# Side-chain changes in a minibinder against a Flaviflexus DUF3263 protein

How do you grip a surface with few hydrophobic side chains and many charged ones? This site on the DUF3263 domain-containing protein from Flaviflexus is mostly helical, with small nonpolar patches among lysines, arginines and other polar residues. A binder has to cover those patches while compensating any polar group it strips of water.

Target sequence: MFPVESKKRELSSEDLAVLELEETWQETYATKVEAIRATFGWSSAKYHIRLNRLLDEAAAIYAKPVTVSRLRRLREARTAERGGAGSDPVG

Starting binder, 69 residues long: MRRVTRREYRRIVRQAERFQRREVRQYVREEAPGMSPRARRRYQRYLDDALIPMIGDAIAHFVQKKAAQ

A model of the two together, with the target as the first chain:
Amino acid sequence: MFPVESKKRELSSEDLAVLELEETWQETYATKVEAIRATFGWSSAKYHIRLNRLLDEAAAIYAKPVTVSRLRRLREARTAERGGAGSDPVG
Amino acid sequence: MRRVTRREYRRIVRQAERFQRREVRQYVREEAPGMSPRARRRYQRYLDDALIPMIGDAIAHFVQKKAAQ
């Protein structure tokens, strides 16, 4: 017997849509910049600032653990690369 | 980077860097008006660091635009 939790939706629908776009943008758009503009009408900076904060929220991890984990690992890898990286971009 | 020359790639990277800095500067103006010039510059630097994944997206965006010409 599992109790029914009284709340499951800590993220706003907008925050959830951000995480969903991270999963799906390639299905419809050639670039994520285009996807962000078409979906939210936001600048890429606004989107990524919001996403970066969202990755540290427990509610986001609870809602989409695989996606958030993937994005956290990408952020960590990019941060480590920046600390001593040469001029070569990760392609 | 299938069809982009080294020279073209370098130009695209600079374009993407300018795009990101412009985007961050505009974000700070919109979201934190009245911030002192020193505080604004520090916050912009913080955001540049925090938005490392964005530079890759910007590069890919300009690579795609170049390939479409």

All structures here were computed, and every binding outcome is a prediction drawn from a modeled interface, not a measurement. Each mutant was compared with the parent sequence, meaning the best design up to that point.

## D57H

Binder D57, on the second helix, formed a salt bridge with target K32 and a hydrogen bond with target H48. Histidine here reduced predicted binding, and the mutant could not be placed reliably on the target. A mostly neutral ring probably could not replace a carboxylate that served both partners.

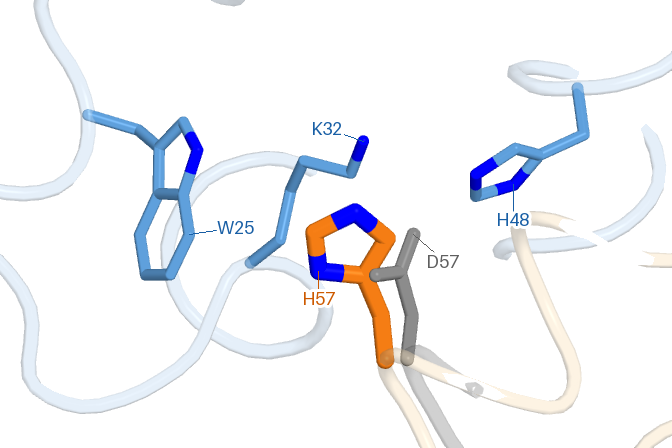
D57H laid onto the earlier pose near target W25, K32 and H48, with the old side chain gray, the new one orange and target residues blue. Here and below, any dashes link polar atoms that lie close in one sampled model; the description keeps to bonds found in a majority of the models.

## Y27E

On the binder's first helix, Y27 rested against target K46 and I49. With glutamate, predicted binding was essentially unchanged, so tyrosine stayed. E27 kept both neighbors, touched target A45 and hydrogen-bonded to target S43, which may have offset the loss of the ring.

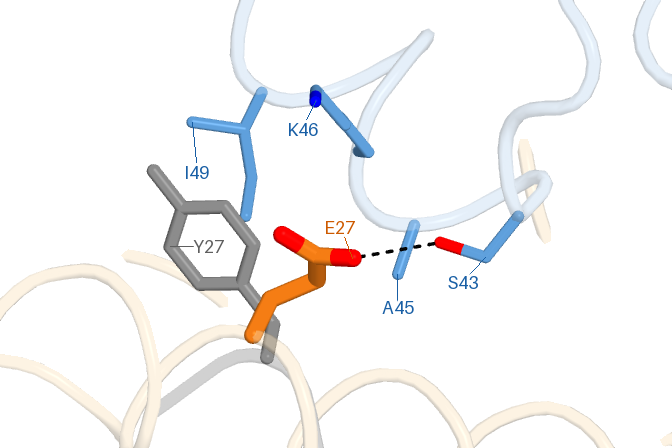
Y27E beside target S43, A45, K46 and I49.

## H61E

Binder H61 hydrogen-bonded to target T31 and lay against target V33. Predicted binding was weaker with glutamate, and no dependable bound arrangement emerged. Target E34 sat nearby, making repulsion between carboxylates a plausible cause.

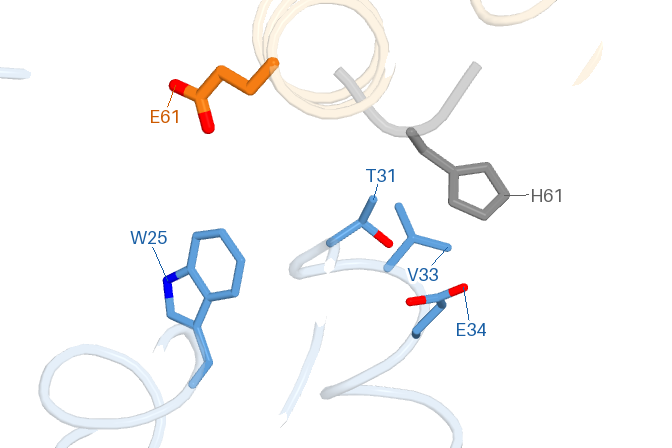
H61E overlaid on the earlier pose, with target W25, T31, V33 and E34.

## I52R

Binder I52 leaned on target R78 and R82. Arginine greatly improved predicted binding, and this mutant became the parent sequence.

The new side chain held no steady target contact, and binder M54 lost its contact with target S44, so the contacts did not explain the gain. In particular, they gave no evidence that the target's arginines attracted another arginine.

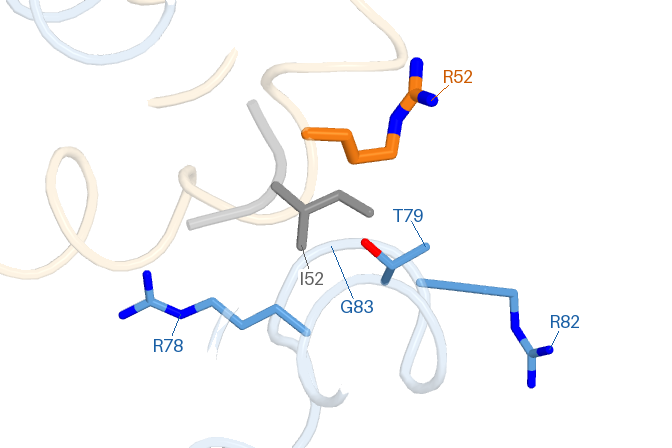
I52R near target R78, T79, R82 and G83.

## L47D, R52H and H61N

In the parent sequence, L47 touched target I49, R52 had no regular partner, and H61 met target T31 and V33. Replacing all three made predicted binding far weaker, with no trustworthy placement of the binder. Putting aspartate against the hydrophobic target I49 may have been costly, but its effect could not be separated from the other changes.

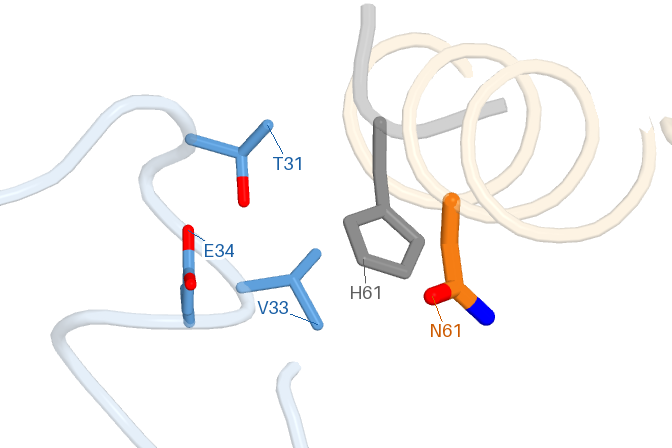
The H61N change of this mutant, beside target T31, V33 and E34.

## Y27H

This change put a smaller aromatic ring where binder Y27 met target K46 and I49. Predicted binding was sharply reduced. Histidine still touched both residues, and binder D57 added packing against target H48, so the contacts offered no clear explanation. Keeping the same neighbors need not mean fitting them equally well.

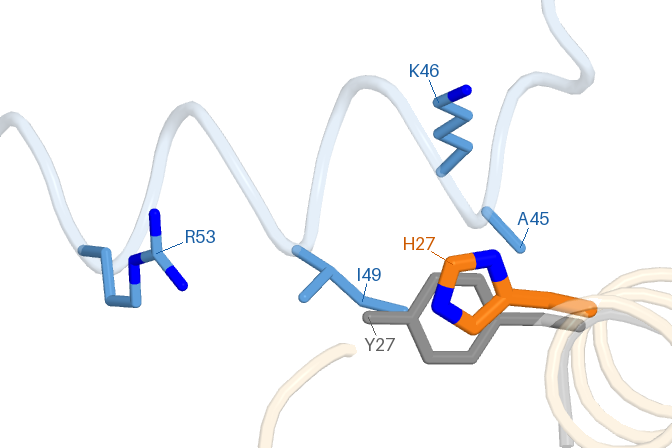
Y27H with target A45, K46, I49 and R53.

## K66A

Binder K66, near the end of the second helix, had no lasting contact with the target. Predicted binding was stronger with alanine, and the change was carried forward.

A66 had no steady partner either, but binder H61 now reached target E34. The effect was presumably indirect: alanine favors helices, and removing a positive charge could ease the approach to a basic surface.

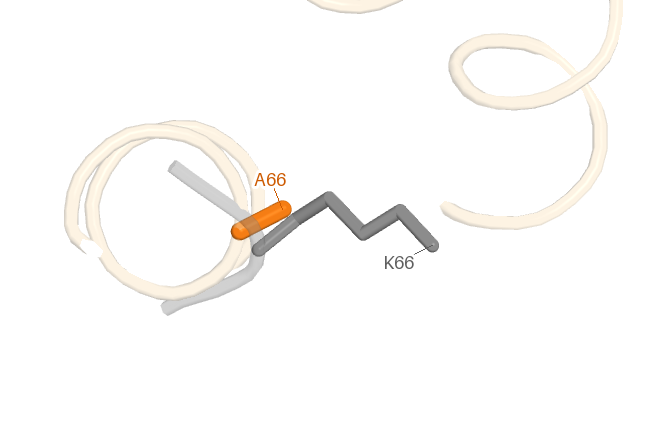
K66A, with no target residue close enough to draw.

## Y46Q, P53D and A58L

Binder Y46 had no consistent target partner, binder P53 lay against target R78 and T79, and binder A58 grazed target V33. Together, the three changes were expected to hurt binding.

The binder shifted. Its D53 formed a salt bridge with target R78, its L58 brushed target V33 and S44, and its Q46 stayed unengaged. Binder M54 lost target R78, and binder E23 lost its packing on target S44. The rearrangement may have cost more than the salt bridge returned, though no single change could be blamed.

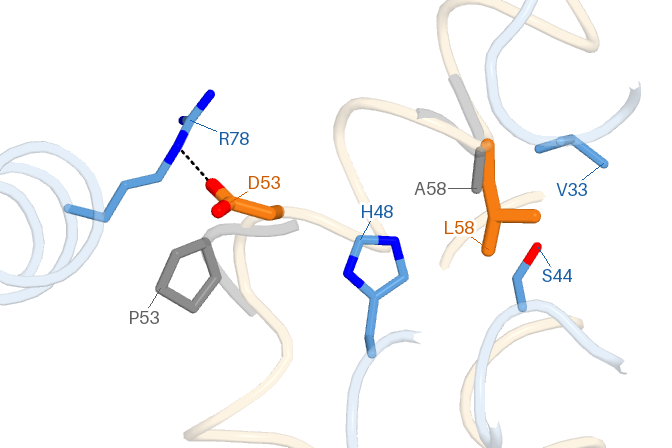
P53D and A58L near target V33, S44, H48 and R78, with the old binder laid onto the new pose.

## H61N

Binder H61 now contacted target T31, V33 and E34, with a hydrogen bond to the threonine. Asparagine alone left predicted binding much weaker.

N61 kept that hydrogen bond and still touched target V33, but missed target E34. Elsewhere, binder R52 came close to the like-charged target R82, and binder M54 lost target R78. Taken with H61E, this suggested that the position needed enough reach to meet the target's glutamate, without a negative charge.

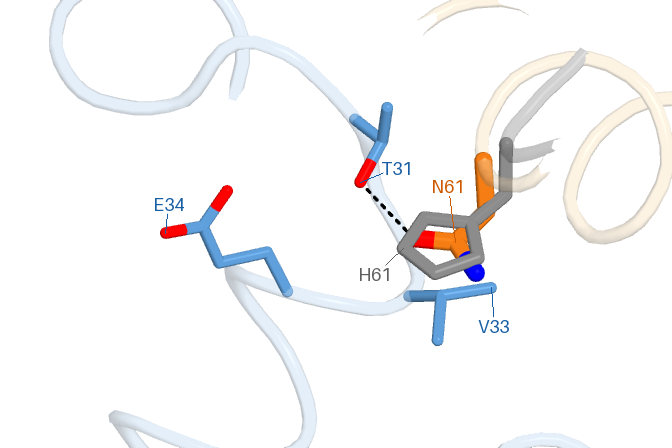
H61N alongside target T31, V33 and E34.

## E23S, L47K and Q64S

Binder E23 hydrogen-bonded to the backbone of target S44 and A45 and formed a salt bridge with target R37. Binder L47 covered target I49, while binder Q64 touched target A30 and T31. This combination greatly reduced predicted binding and gave no reliable complex. Shortening two polar side chains and charging a hydrophobic one probably disturbed several parts of the interface at once.

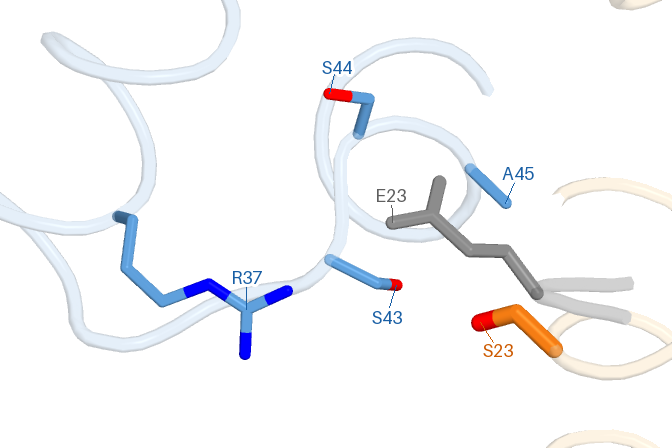
E23S superimposed on the earlier pose, near target R37, S43, S44 and A45.

## F19E, A58L and H61R

Binder F19 and A58 only skimmed target V33, while binder H61 contacted target T31, V33 and E34. Predicted binding improved, and all three changes entered the parent sequence.

Binder R61 gave up target T31, kept V33 and formed a salt bridge with target E34, which also gained a hydrogen bond from binder Q64. Binder L58 settled against target S44, and binder E19 had no steady contact. The salt bridge fitted the earlier results at position 61, but no mutant isolated its contribution.

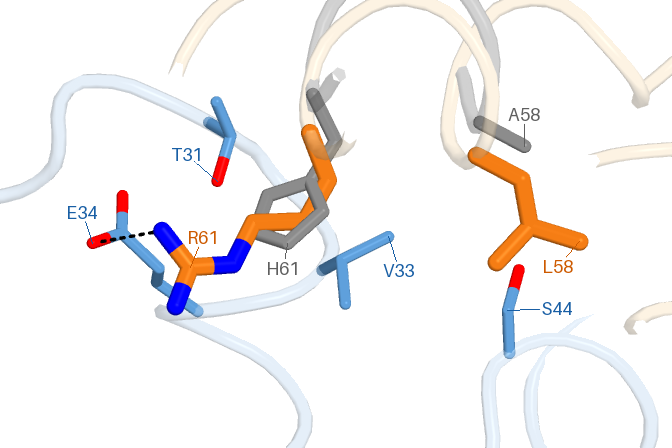
H61R and A58L with target T31, V33, E34 and S44.

## E23I

Binder E23 lay against target S43 and hydrogen-bonded to the backbone of target S44 and A45. Isoleucine was expected to hurt binding severely, and the mutant found no convincing position on the target.

Target S44 and A45 begin a helix, where backbone NH groups lack their usual partners. Glutamate probably capped those groups, which a hydrocarbon side chain cannot do.

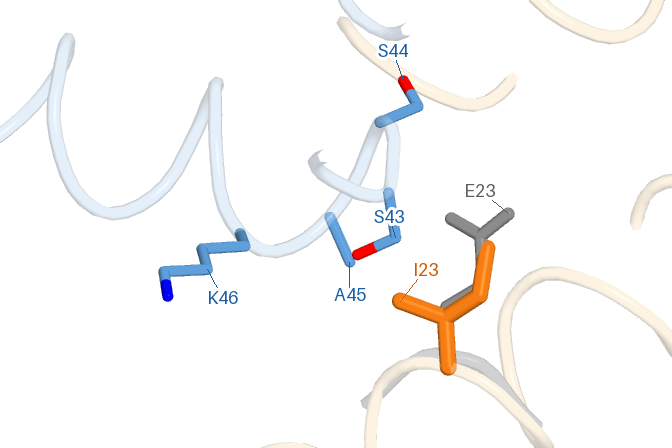
E23I placed on the earlier pose, beside target S43, S44, A45 and K46.

## E23I, L51Y and R52W

Binder E23 held the start of that target helix, binder L51 nestled against target A45, H48 and I49, and binder R52 by now touched target R82. Predicted binding was far weaker for the triple mutant, whose placement was uncertain. Since E23I alone had caused a large loss, little could be inferred about either aromatic replacement.

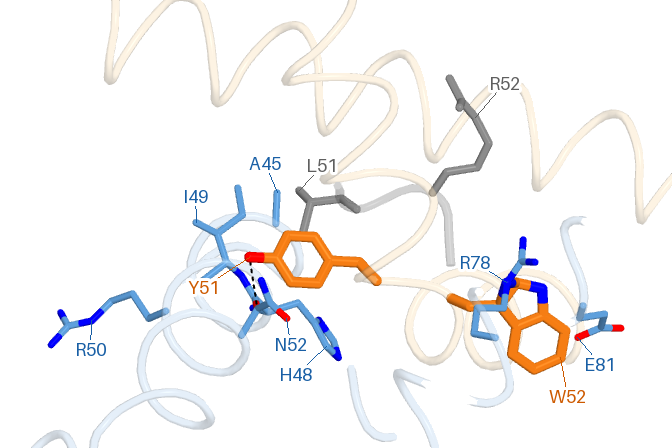
L51Y and R52W among target residues including A45, H48, I49, N52 and R78.

## Y27I

In this parent sequence, Y27 hydrogen-bonded to target R53 as well as covering target K46 and I49. Isoleucine brought a large reduction in predicted binding, with no well-defined complex.

Hydrophobicity alone seemed insufficient. Tyrosine's long reach and hydroxyl, or glutamate's negative charge, might suit this basic patch in ways that isoleucine and histidine did not, although those comparisons involved different parent sequences.

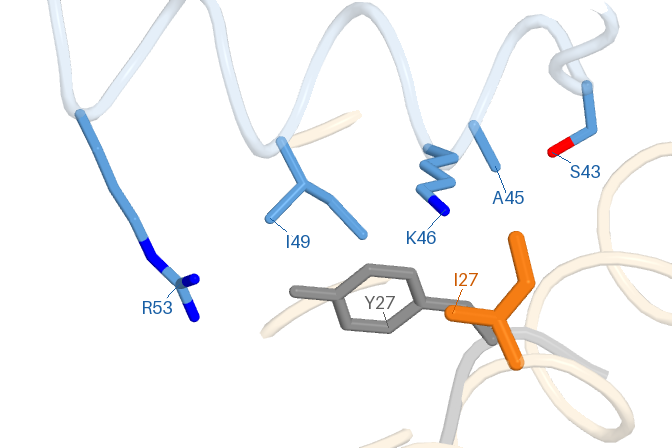
Y27I laid over the earlier pose, with target S43, A45, K46, I49 and R53.

## M54R

Binder M54 sat against target H48 and R78. Arginine left predicted binding about the same, and methionine was retained.

R54 kept both contacts and hydrogen-bonded to target H48, but lay near the positive charges of target K32 and R78. Binder D57 lost its salt bridge and hydrogen bond, while binder E31 gained a salt bridge with target R50. The gains and losses may have roughly canceled.

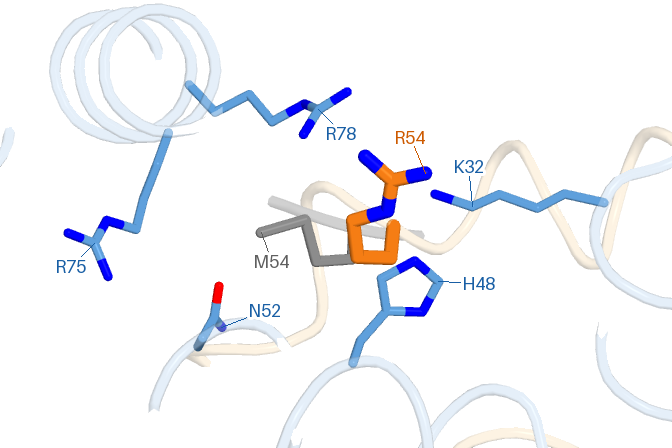
M54R near target K32, H48, N52, R75 and R78.

## E23P

Here proline replaced binder E23, the hydrogen-bond partner of the target backbone at S44 and A45. The result was much weaker predicted binding.

P23 made only glancing contact with target S43 and A45. The binder shifted, and its D57 lost packing on target K32 and the hydrogen bond to target H48. As with isoleucine, loss of the helix cap was the likely cause, and proline may also have distorted the binder's first helix.

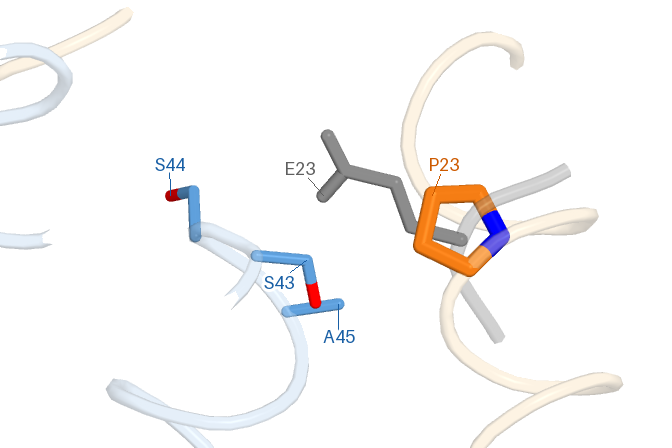
E23P next to target S43, S44 and A45.

## The design with F19E, I52R, A58L, H61R and K66A

The best design overall carried these five changes. Its predicted binding was far stronger than that of the start, and its interface was modeled with confidence.

Final sequence: MRRVTRREYRRIVRQAEREQRREVRQYVREEAPGMSPRARRRYQRYLDDALRPMIGDLIARFVQKAAAQ

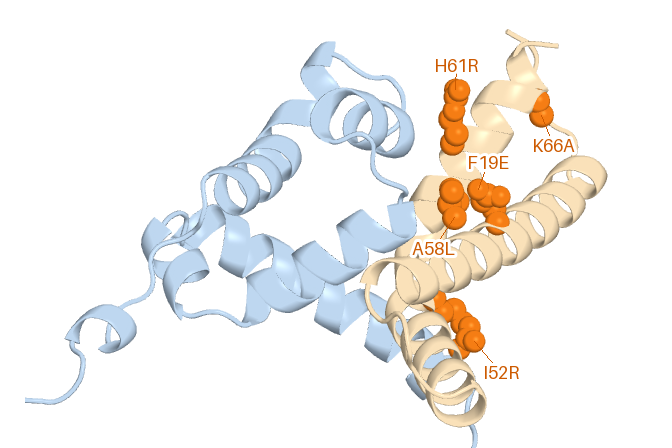
The whole final complex, with the target pale blue, the binder pale orange and side chains that differ from the start as orange spheres.

## What this target wants from a binder

On the binder's first helix, the predictions favored glutamate at 23, facing the backbone of target S44 and A45, and tyrosine at 27, spanning target K46, I49 and R53. Glutamate was tolerated at 27 in the starting design.

On the second helix, they favored aspartate at 57 for target K32 and H48, and a side chain at 61 able to reach target E34. Arginine filled that role in the best design, together with binder L58 and E19. Leucines at 47 and 51 covered target I49, though neither was changed alone, and position 54 accepted methionine or arginine. Arginine at 52 and alanine at 66 were also preferred, for reasons the contacts left unclear.

The predictions disfavored isoleucine or proline at binder position 23, histidine or isoleucine at 27, histidine at 57, and glutamate or asparagine at 61. Even on this largely basic site, they favored matching each charge to its local partner.